# Nanobody substitutions at the surface of an HD/PDEase domain

The target was an HD/PDEase domain-containing protein from a Gracilibacteria bacterium.

Target sequence: MTPIVKKAQEYALGIIQENCSHYPFHNVQHTTNVFHRTQKLAHEENLSPEDTEDLQIAALFHDTGFAKQYPKNEYIGARIAKNWLKKQNYPEDRIEKIENMIMATVLFATPNNLLEEIIQDADLDNLGRHDNFQSSKNLLKELRTIAKIDISDKKFFTFVYELLSVYQFHTFSGIKERRAKKLAYLEQITDYLISHDYEVPEIREEMQLRTIV

Starting nanobody, numbered sequentially along the chain: QVQLQESGGGLVQAGDSLRLSCAASGRLDSIYAMGWFRQAPGKEREFVAGIRLITGETHYADFVKGRFTISRDNVKNTVYLQMNSLKPEDTAVYYCAATNSPFQIEKAEVYAYWGQGTQVTVSS

A model of the two together, with the target as the first chain:
Amino acid sequence: MTPIVKKAQEYALGIIQENCSHYPFHNVQHTTNVFHRTQKLAHEENLSPEDTEDLQIAALFHDTGFAKQYPKNEYIGARIAKNWLKKQNYPEDRIEKIENMIMATVLFATPNNLLEEIIQDADLDNLGRHDNFQSSKNLLKELRTIAKIDISDKKFFTFVYELLSVYQFHTFSGIKERRAKKLAYLEQITDYLISHDYEVPEIREEMQLRTIV
Amino acid sequence: QVQLQESGGGLVQAGDSLRLSCAASGRLDSIYAMGWFRQAPGKEREFVAGIRLITGETHYADFVKGRFTISRDNVKNTVYLQMNSLKPEDTAVYYCAATNSPFQIEKAEVYAYWGQGTQVTVSS
Repeated sequence: MTPIVKKAQEYALGIIQENCSHYPFHNVQHTTNVFHRTQKLAHEENLSPEDTEDLQIAALFHDTGFAKQYPKNEYIGARIAKNWLKKQNYPEDRIEKIENMIMATVLFATPNNLLEEIIQDADLDNLGRHDNFQSSKNLLKELRTIAKIDISDKKFFTFVYELLSVYQFHTFSGIKERRAKKLAYLEQITDYLISHDYEVPEIREEMQLRTIV
Repeated sequence: QVQLQESGGGLVQAGDSLRLSCAASGRLDSIYAMGWFRQAPGKEREFVAGIRLITGETHYADFVKGRFTISRDNVKNTVYLQMNSLKPEDTAVYYCAATNSPFQIEKAEVYAYWGQGTQVTVSS
């Protein structure tokens, strides 16, 4: 861990701890998990030290926008990162890479490069773990209690179905370690929707192609 | 950055139809839904219709009552609002908007990107 990454960790986790420690999903543990997963994926993908540093900073800041607002938090997080990195005299071209990686964590975003692929795999790692249903319930609780969104179980699990149907792990380790459990979870959610007499959405043809691959 | 450009507004008679278009350009890969809002003078901006881009699922405000249809061109990044059986109370500036939020797409505050608006005037 480079000195700048250690400074970024203290600053970004400080923001999240002060403002989001009680969030059921987007808390300090989530950001810590994403940070550690990006380190593993960066190593396994043989990233340069420079790209690894930029990726680690993006992971630490990606949820800091929740300190200000729930909707469009990624845009705010990218701005927080940019402002902090400018104060560190970080190169402008690398700041832009970090901003783009943070914006790549917007749900359903299409990544433009390997760094953006890695941070997405790390951010959505929970979909391929055995506690994926509990993680989804934590997000539902957060939407209701923190974001104050009046959302039904039907609407929420329809969203989960859409995310599972569209998202594909990009990295070799994401595919190897997480894909099978994610597909099993998609089956579980499909059965859940059917068992409650909820409509199973039709996914658009271009999105179905992403799901097949 | 996403840019939105509305077209198709104008002056019409009650009972007439209009078709509004919204062309989207820029970084569209983060957009979950697009919608139409309207604002009459002295009133708050209100939701008219929305479309979820992943599924094509549509949503309408209660006052629409089947008179308006939102649709998307699969080839172009363009969203349409077909407005039929227009009434004087439909007179407003109509705005196209885009959001990256999968939730509460009927709420203006979740929309990050907005067009300039197009005037629709319905005379009695």

All structures and all changes in binding described here were computed, and none was checked by experiment.

## CDR1 and the target surface around Thr110

Once R27I was in the nanobody's sequence, predicted affinity was essentially unchanged. Neither the charged arginine nor the hydrophobic isoleucine made a steady target contact from this CDR1 position in these models. The starting design remained the current lead.

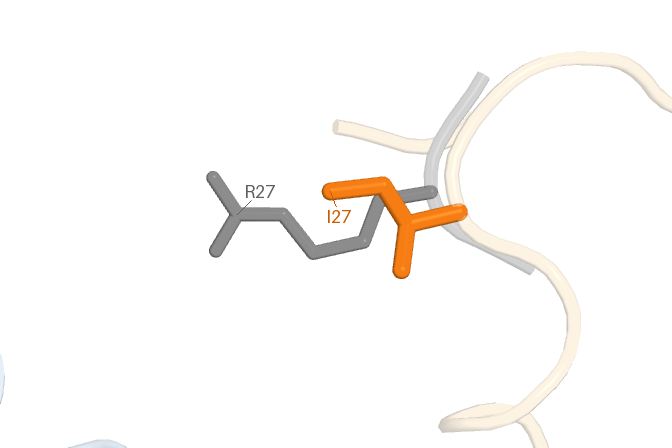
R27I, with the old binder overlaid on the new pose and no target residue near enough to draw; close-ups show old side chains in gray, new ones in orange and target residues in blue. Only one of the repeated predictions is pictured each time, with dashes for its possible hydrogen bonds; the description keeps to bonds found in a majority of the models.

The modelled grip of the D29T and Y32L mutant neither tightened nor loosened appreciably. Thr29 packed against target Thr110, as Asp29 had, and added a hydrogen bond to it. Leu32 still leaned on target Phe108 but, lacking a hydroxyl, gave up the tyrosine's hydrogen bond to target Glu162. Framework Asn74 gained one to target Glu206. Gains and losses may have cancelled, and neither substitution was kept.

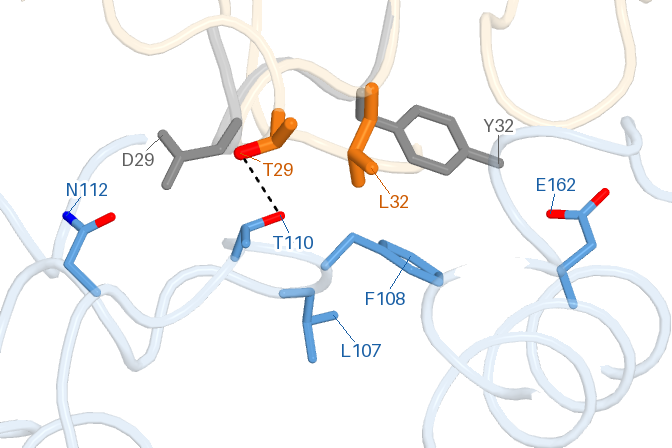
D29T and Y32L with target Leu107, Phe108, Thr110, Asn112 and Glu162.

## CDR2 and the loops on either side

When G56R was introduced into CDR2, the predicted complex was tighter. Gly56 had only grazed target Arg204, whereas Arg56 packed against it, and nanobody Tyr113 gained contact with target Tyr75. Like charges normally repel, but arginines can lie against each other, particularly with an acidic residue such as target Glu206 nearby. The added packing plausibly outweighed the repulsion, and this mutant became the current lead.

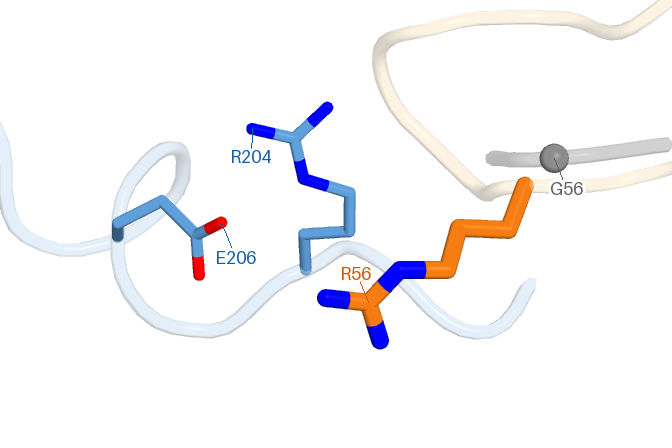
G56R beside target Arg204 and Glu206.

With D29Q in CDR1 and Q104W in CDR3, computed affinity was lower. Gln29 only brushed target Thr110, where Asp29 had packed. Trp104 extended the glutamine's contact with target Ile149 to Tyr70, Pro71 and Ala147, and CDR2 gained contacts too. However, nanobody Arg27 lost the salt bridge to target Glu116 seen in the current lead, Ser30 left target Ala109, and Tyr111 lost its backbone hydrogen bond to target Lys72. The new packing may have come at the cost of shifting the loops, and the pair was dropped.

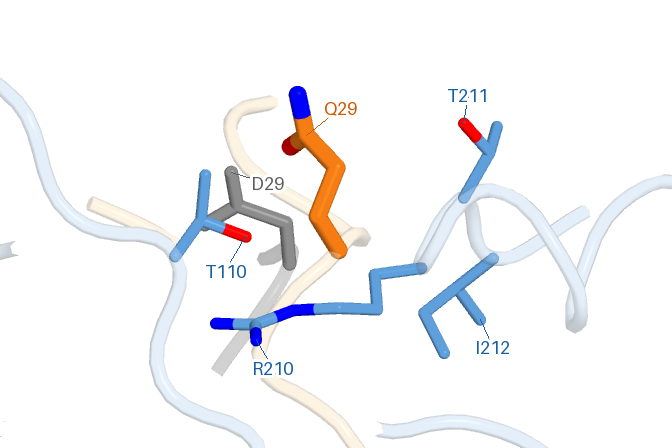
D29Q with target Thr110, Arg210, Thr211 and Ile212.

The predicted grip of the I54V and F103Y mutant loosened sharply, and no reliable binding pose emerged. In the current lead, Ile54 of CDR2 packed against target Phe108 and Ile203 and made a backbone-to-backbone hydrogen bond with target Arg204. Phe103 of CDR3 sat against target Leu143, Ile151 and Phe159. Valine removes a carbon from the first hydrophobic contact, and tyrosine brings a polar hydroxyl to the second. Either could have been responsible, and both were discarded.

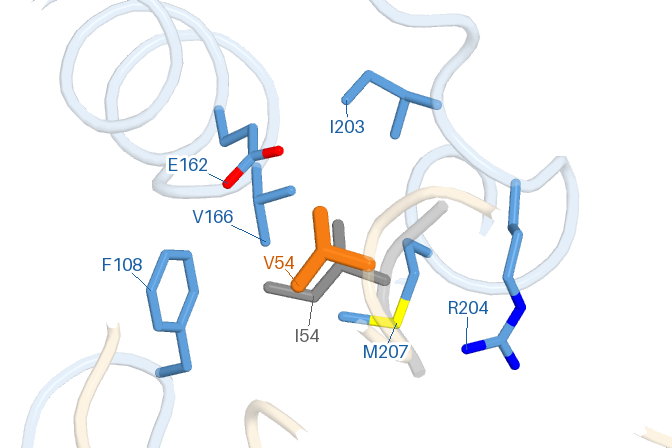
I54V with target Phe108, Glu162, Val166, Ile203, Arg204 and Met207.

When T55R was introduced, the modelled complex was far weaker, again without a dependable pose. Thr55 of CDR2 had lightly touched target Glu162 and the stretch from Pro201 to Arg204. Nearby glutamates might seem to invite a positive charge, but a long arginine probably did not fit between these surfaces. Threonine stayed.

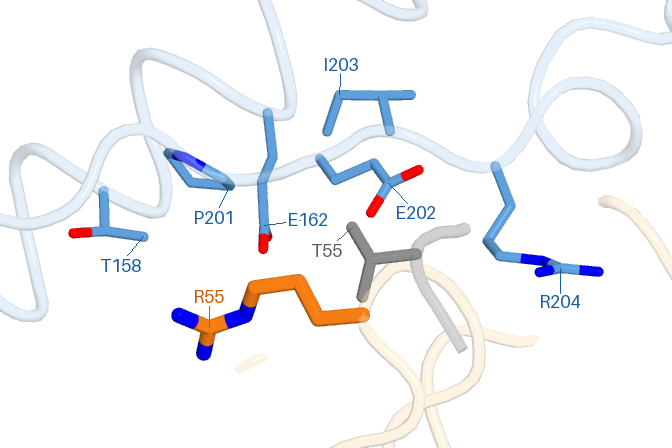
T55R with target Thr158, Glu162 and Pro201 through Arg204.

Once I54L was in place, expected affinity was about the same. Leu54 retained the packing on target Phe108 and the backbone hydrogen bond with target Arg204, while trading target Ile203 for Val166 and Met207. Nanobody Asp29 also gained a hydrogen bond to target Thr110. The patch apparently accepted either shape of an equally large hydrophobic side chain, and the current lead kept Ile54.

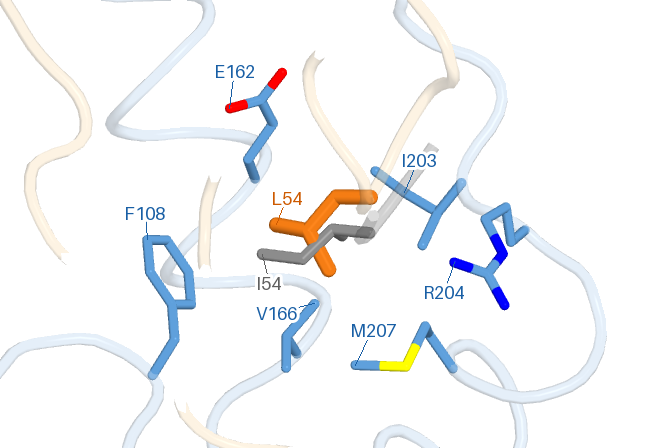
I54L with target Phe108, Glu162, Val166, Ile203, Arg204 and Met207.

## CDR1 and the rim of the interface

The computed grip of the L28I and D29G mutant tightened. Neither leucine nor isoleucine at position 28 contacted the target steadily. Gly29 merely skimmed target Phe108, Ala109 and Thr110, giving up the aspartate's packing, and nanobody Tyr113 lost contact with target Tyr75. The contacts do not explain the gain, although glycine may have let CDR1 adopt a more comfortable shape. Both substitutions were carried into the new current lead.

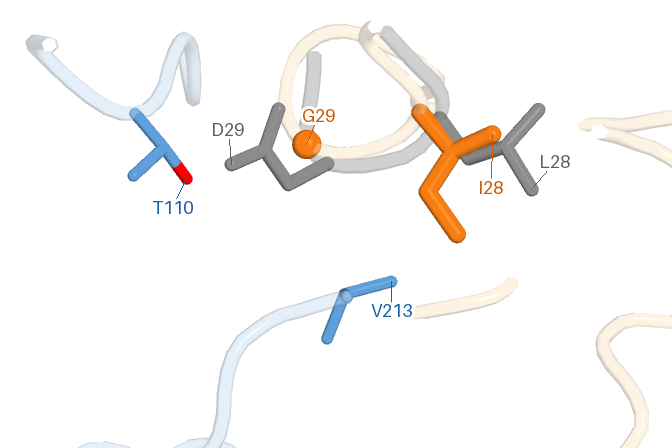
L28I and D29G with target Thr110 and Val213.

When R56G and Q104G were introduced together, the predicted complex was much weaker. Losing these side chains reduced two packing contacts to glancing ones, at target Arg204 for position 56 and target Ile149 for position 104. Nanobody Tyr111 also lost its backbone hydrogen bond to target Lys72, and new contacts from Tyr32, Ile54 and Thr55 to target Glu162 did not compensate. The result agreed with the earlier benefit of Arg56, though the share due to Q104G was not isolated. Neither glycine was kept.

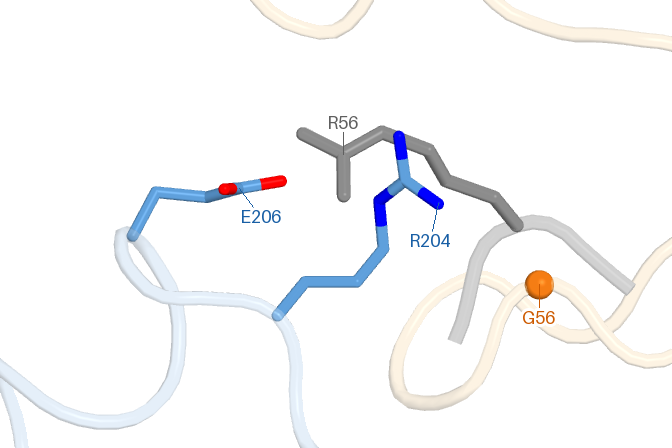
R56G beside target Arg204 and Glu206.

With R27K and Y111F in the sequence, modelled affinity was lower. In the current lead, Arg27 formed a salt bridge with target Glu116 and a hydrogen bond to the backbone of target Thr110. Lysine kept the charge but made neither contact, only grazing target Asn112, perhaps because it lacks arginine's reach and broad guanidinium group. In CDR3, Phe111 lost the backbone hydrogen bond that Tyr111 made to target Lys72. Both substitutions were set aside, and since R27I had been neutral in the starting design, the loss cannot simply be assigned to position 27.

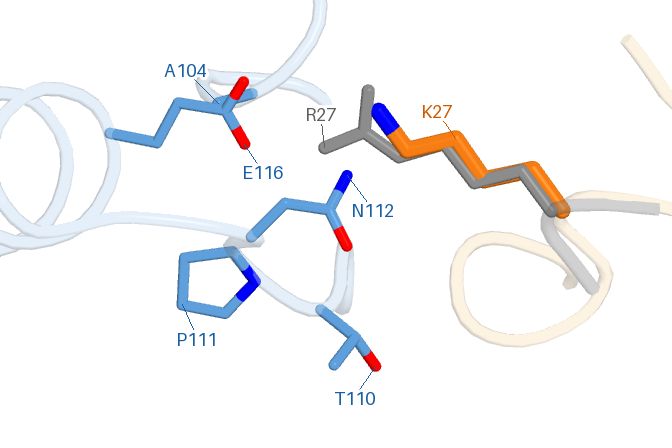
R27K with target Ala104, Thr110, Pro111, Asn112 and Glu116.

## CDR3 and the neighbouring loops

The predicted grip of the N100S and S101W mutant tightened greatly. Ser101 had made no steady contact, whereas Trp101 packed against target Tyr70, Pro71 and Leu143, an aromatic and aliphatic surface well suited to an indole ring. Ser100 largely gave up the asparagine's packing on target Val106.

Nearby, nanobody Val110 and Tyr113 settled against target Pro71 and Tyr75, respectively. Lost were the salt bridge from Arg52 to target Glu162, the packing of Pro102 on target Leu107 and the hydrogen bond from Tyr111 to target Lys72. Burial of the tryptophan is the likeliest source of the gain, but it was not tested apart from N100S. The double mutant became the current lead.

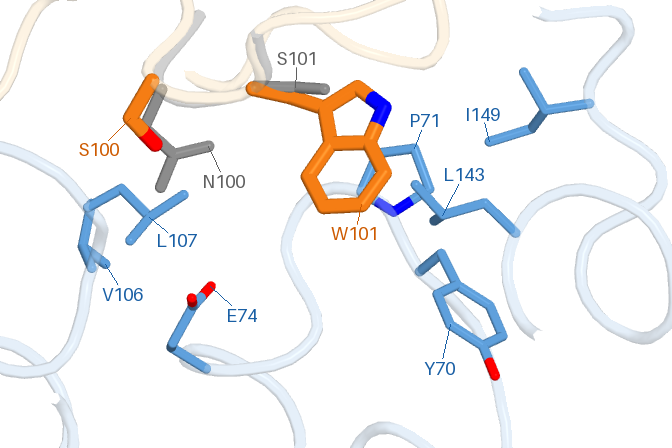
N100S and S101W with target Tyr70, Pro71, Glu74, Val106, Leu107, Leu143 and Ile149.

When T55N was introduced into CDR2, the computed complex was weaker. Thr55 had packed against target Glu162 in the current lead, and Asn55 hydrogen-bonded to it instead. A surface hydrogen bond competes with water and may have been worth less than the threonine's compact fit, so Thr55 was retained.

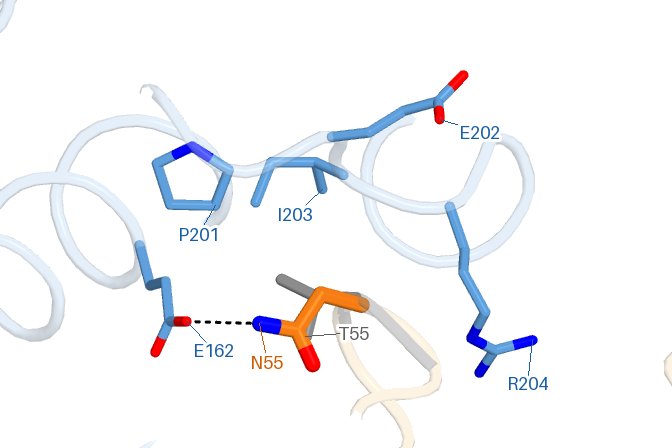
T55N with target Glu162 and Pro201 through Arg204.

Once T55K and F103M were in the sequence, predicted affinity was far lower and no convincing pose was found. Lysine replaced the threonine resting on target Glu162 with a long cationic chain, recalling T55R. Methionine replaced the rigid ring against target Leu143, Ile151 and Phe159 with a flexible chain. The earlier result makes position 55 a suspect, but the effect of F103M alone remained unknown. The current lead stood.

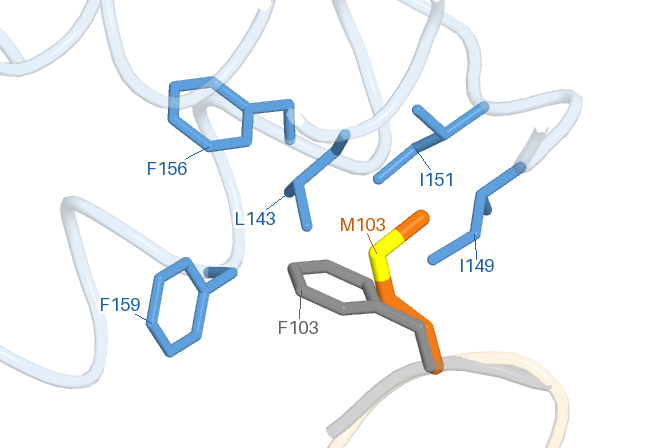
F103M, overlaid on the earlier design's pose, with target Leu143, Ile149, Ile151, Phe156 and Phe159.

The modelled grip of the S30Y and W101L mutant loosened markedly. In CDR1, Tyr30 exchanged the serine's contact with target Ala109 for packing on target Phe108, Met207 and Arg210, plus a backbone hydrogen bond with Phe108. Leu101, however, reached only target Pro71, leaving Tyr70 and Leu143. Nanobody Glu109 and Val110 lost their hold on target Lys72 and Pro71, and Ile54 left target Val166, although Phe103 gained target Ile149. The pattern suggests that leucine was too small to replace the indole, without clearing Tyr30 of a role. Neither was adopted.

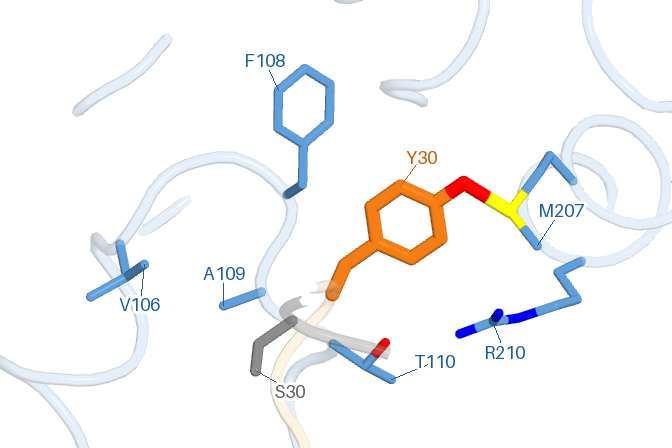
S30Y with target Val106, Phe108, Ala109, Thr110, Met207 and Arg210.

When T58K was introduced, the predicted complex was scarcely different. Neither residue at this CDR2 position touched the target steadily, so the added charge presumably found no partner. The current lead was unchanged.

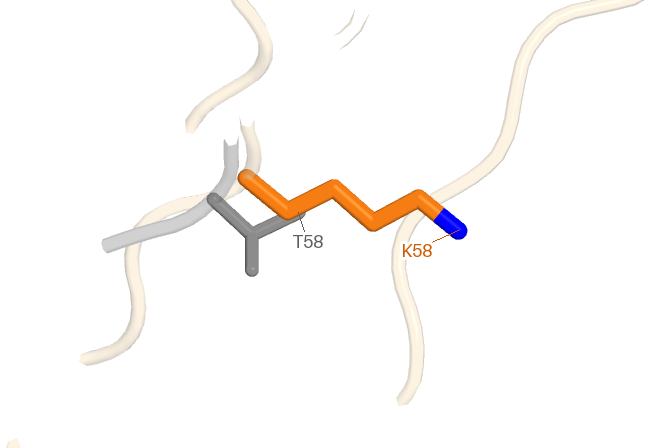
T58K, with no target residue near enough to draw.

With P102Y in CDR3, computed affinity was lower. Tyr102 preserved the proline's packing on target Phe159 and added both packing and a hydrogen bond with target Glu162. The contacts alone do not account for the loss. Proline restricts the backbone and may have helped position nanobody Trp101 and Phe103 on either side, and it was kept.

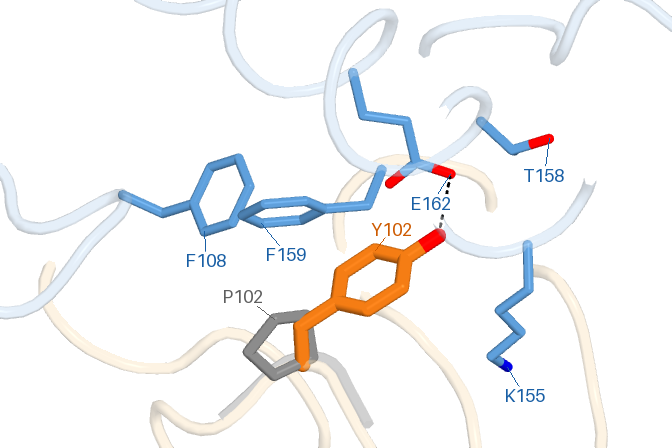
P102Y with target Phe108, Lys155, Thr158, Phe159 and Glu162.

## The whole interface

The best design carried L28I, D29G, G56R, N100S and S101W. It was predicted to bind far more tightly than the starting nanobody, and its interface was modelled with confidence.

Final sequence: QVQLQESGGGLVQAGDSLRLSCAASGRIGSIYAMGWFRQAPGKEREFVAGIRLITRETHYADFVKGRFTISRDNVKNTVYLQMNSLKPEDTAVYYCAATSWPFQIEKAEVYAYWGQGTQVTVSS

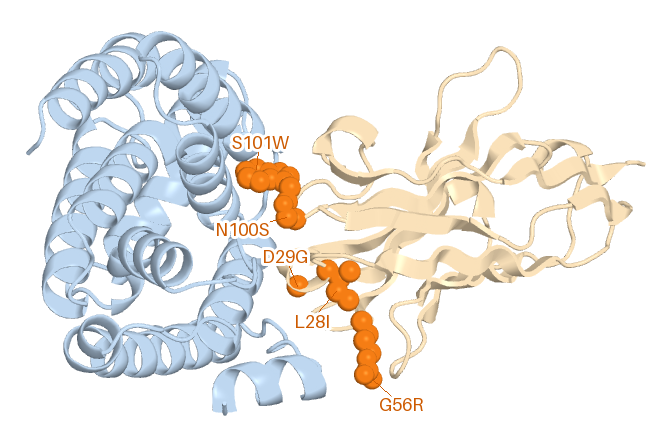
The final complex, with the target in pale blue, the nanobody in pale orange and side chains that differ from the start as orange spheres.

The predictions favor a hydrophobic CDR3, with a large aromatic at 101 against target Tyr70, Pro71 and Leu143, proline at 102 on target Phe159, and phenylalanine at 103 against target Leu143, Ile151 and Phe159. Gln104 covers target Ile149, while nanobody Glu109, Val110, Ala112 and Tyr113 line the target's Pro71, Lys72 and Tyr75.

In CDR2, they favor isoleucine or leucine at 54 against target Phe108 and Val166, with its backbone paired to target Arg204, and a compact threonine at 55. Arginine suits position 56, where in the final model it packed on target Arg204 and formed a salt bridge with target Glu206. In CDR1, they favor Ile28 and Gly29 as a pair, alongside Arg27 reaching target Glu116 and Tyr32 spanning target Phe108 and Glu162.

The predictions argue against arginine or asparagine at 55 and tyrosine at 102. Lysine at 55, shrinking position 101 and replacing Phe103 or Gln104 also look risky, though each was tested only alongside another substitution. Extra contacts did not reliably improve predicted binding, so the models favor filling unused hydrophobic surface while preserving the residues that appear to shape the loops.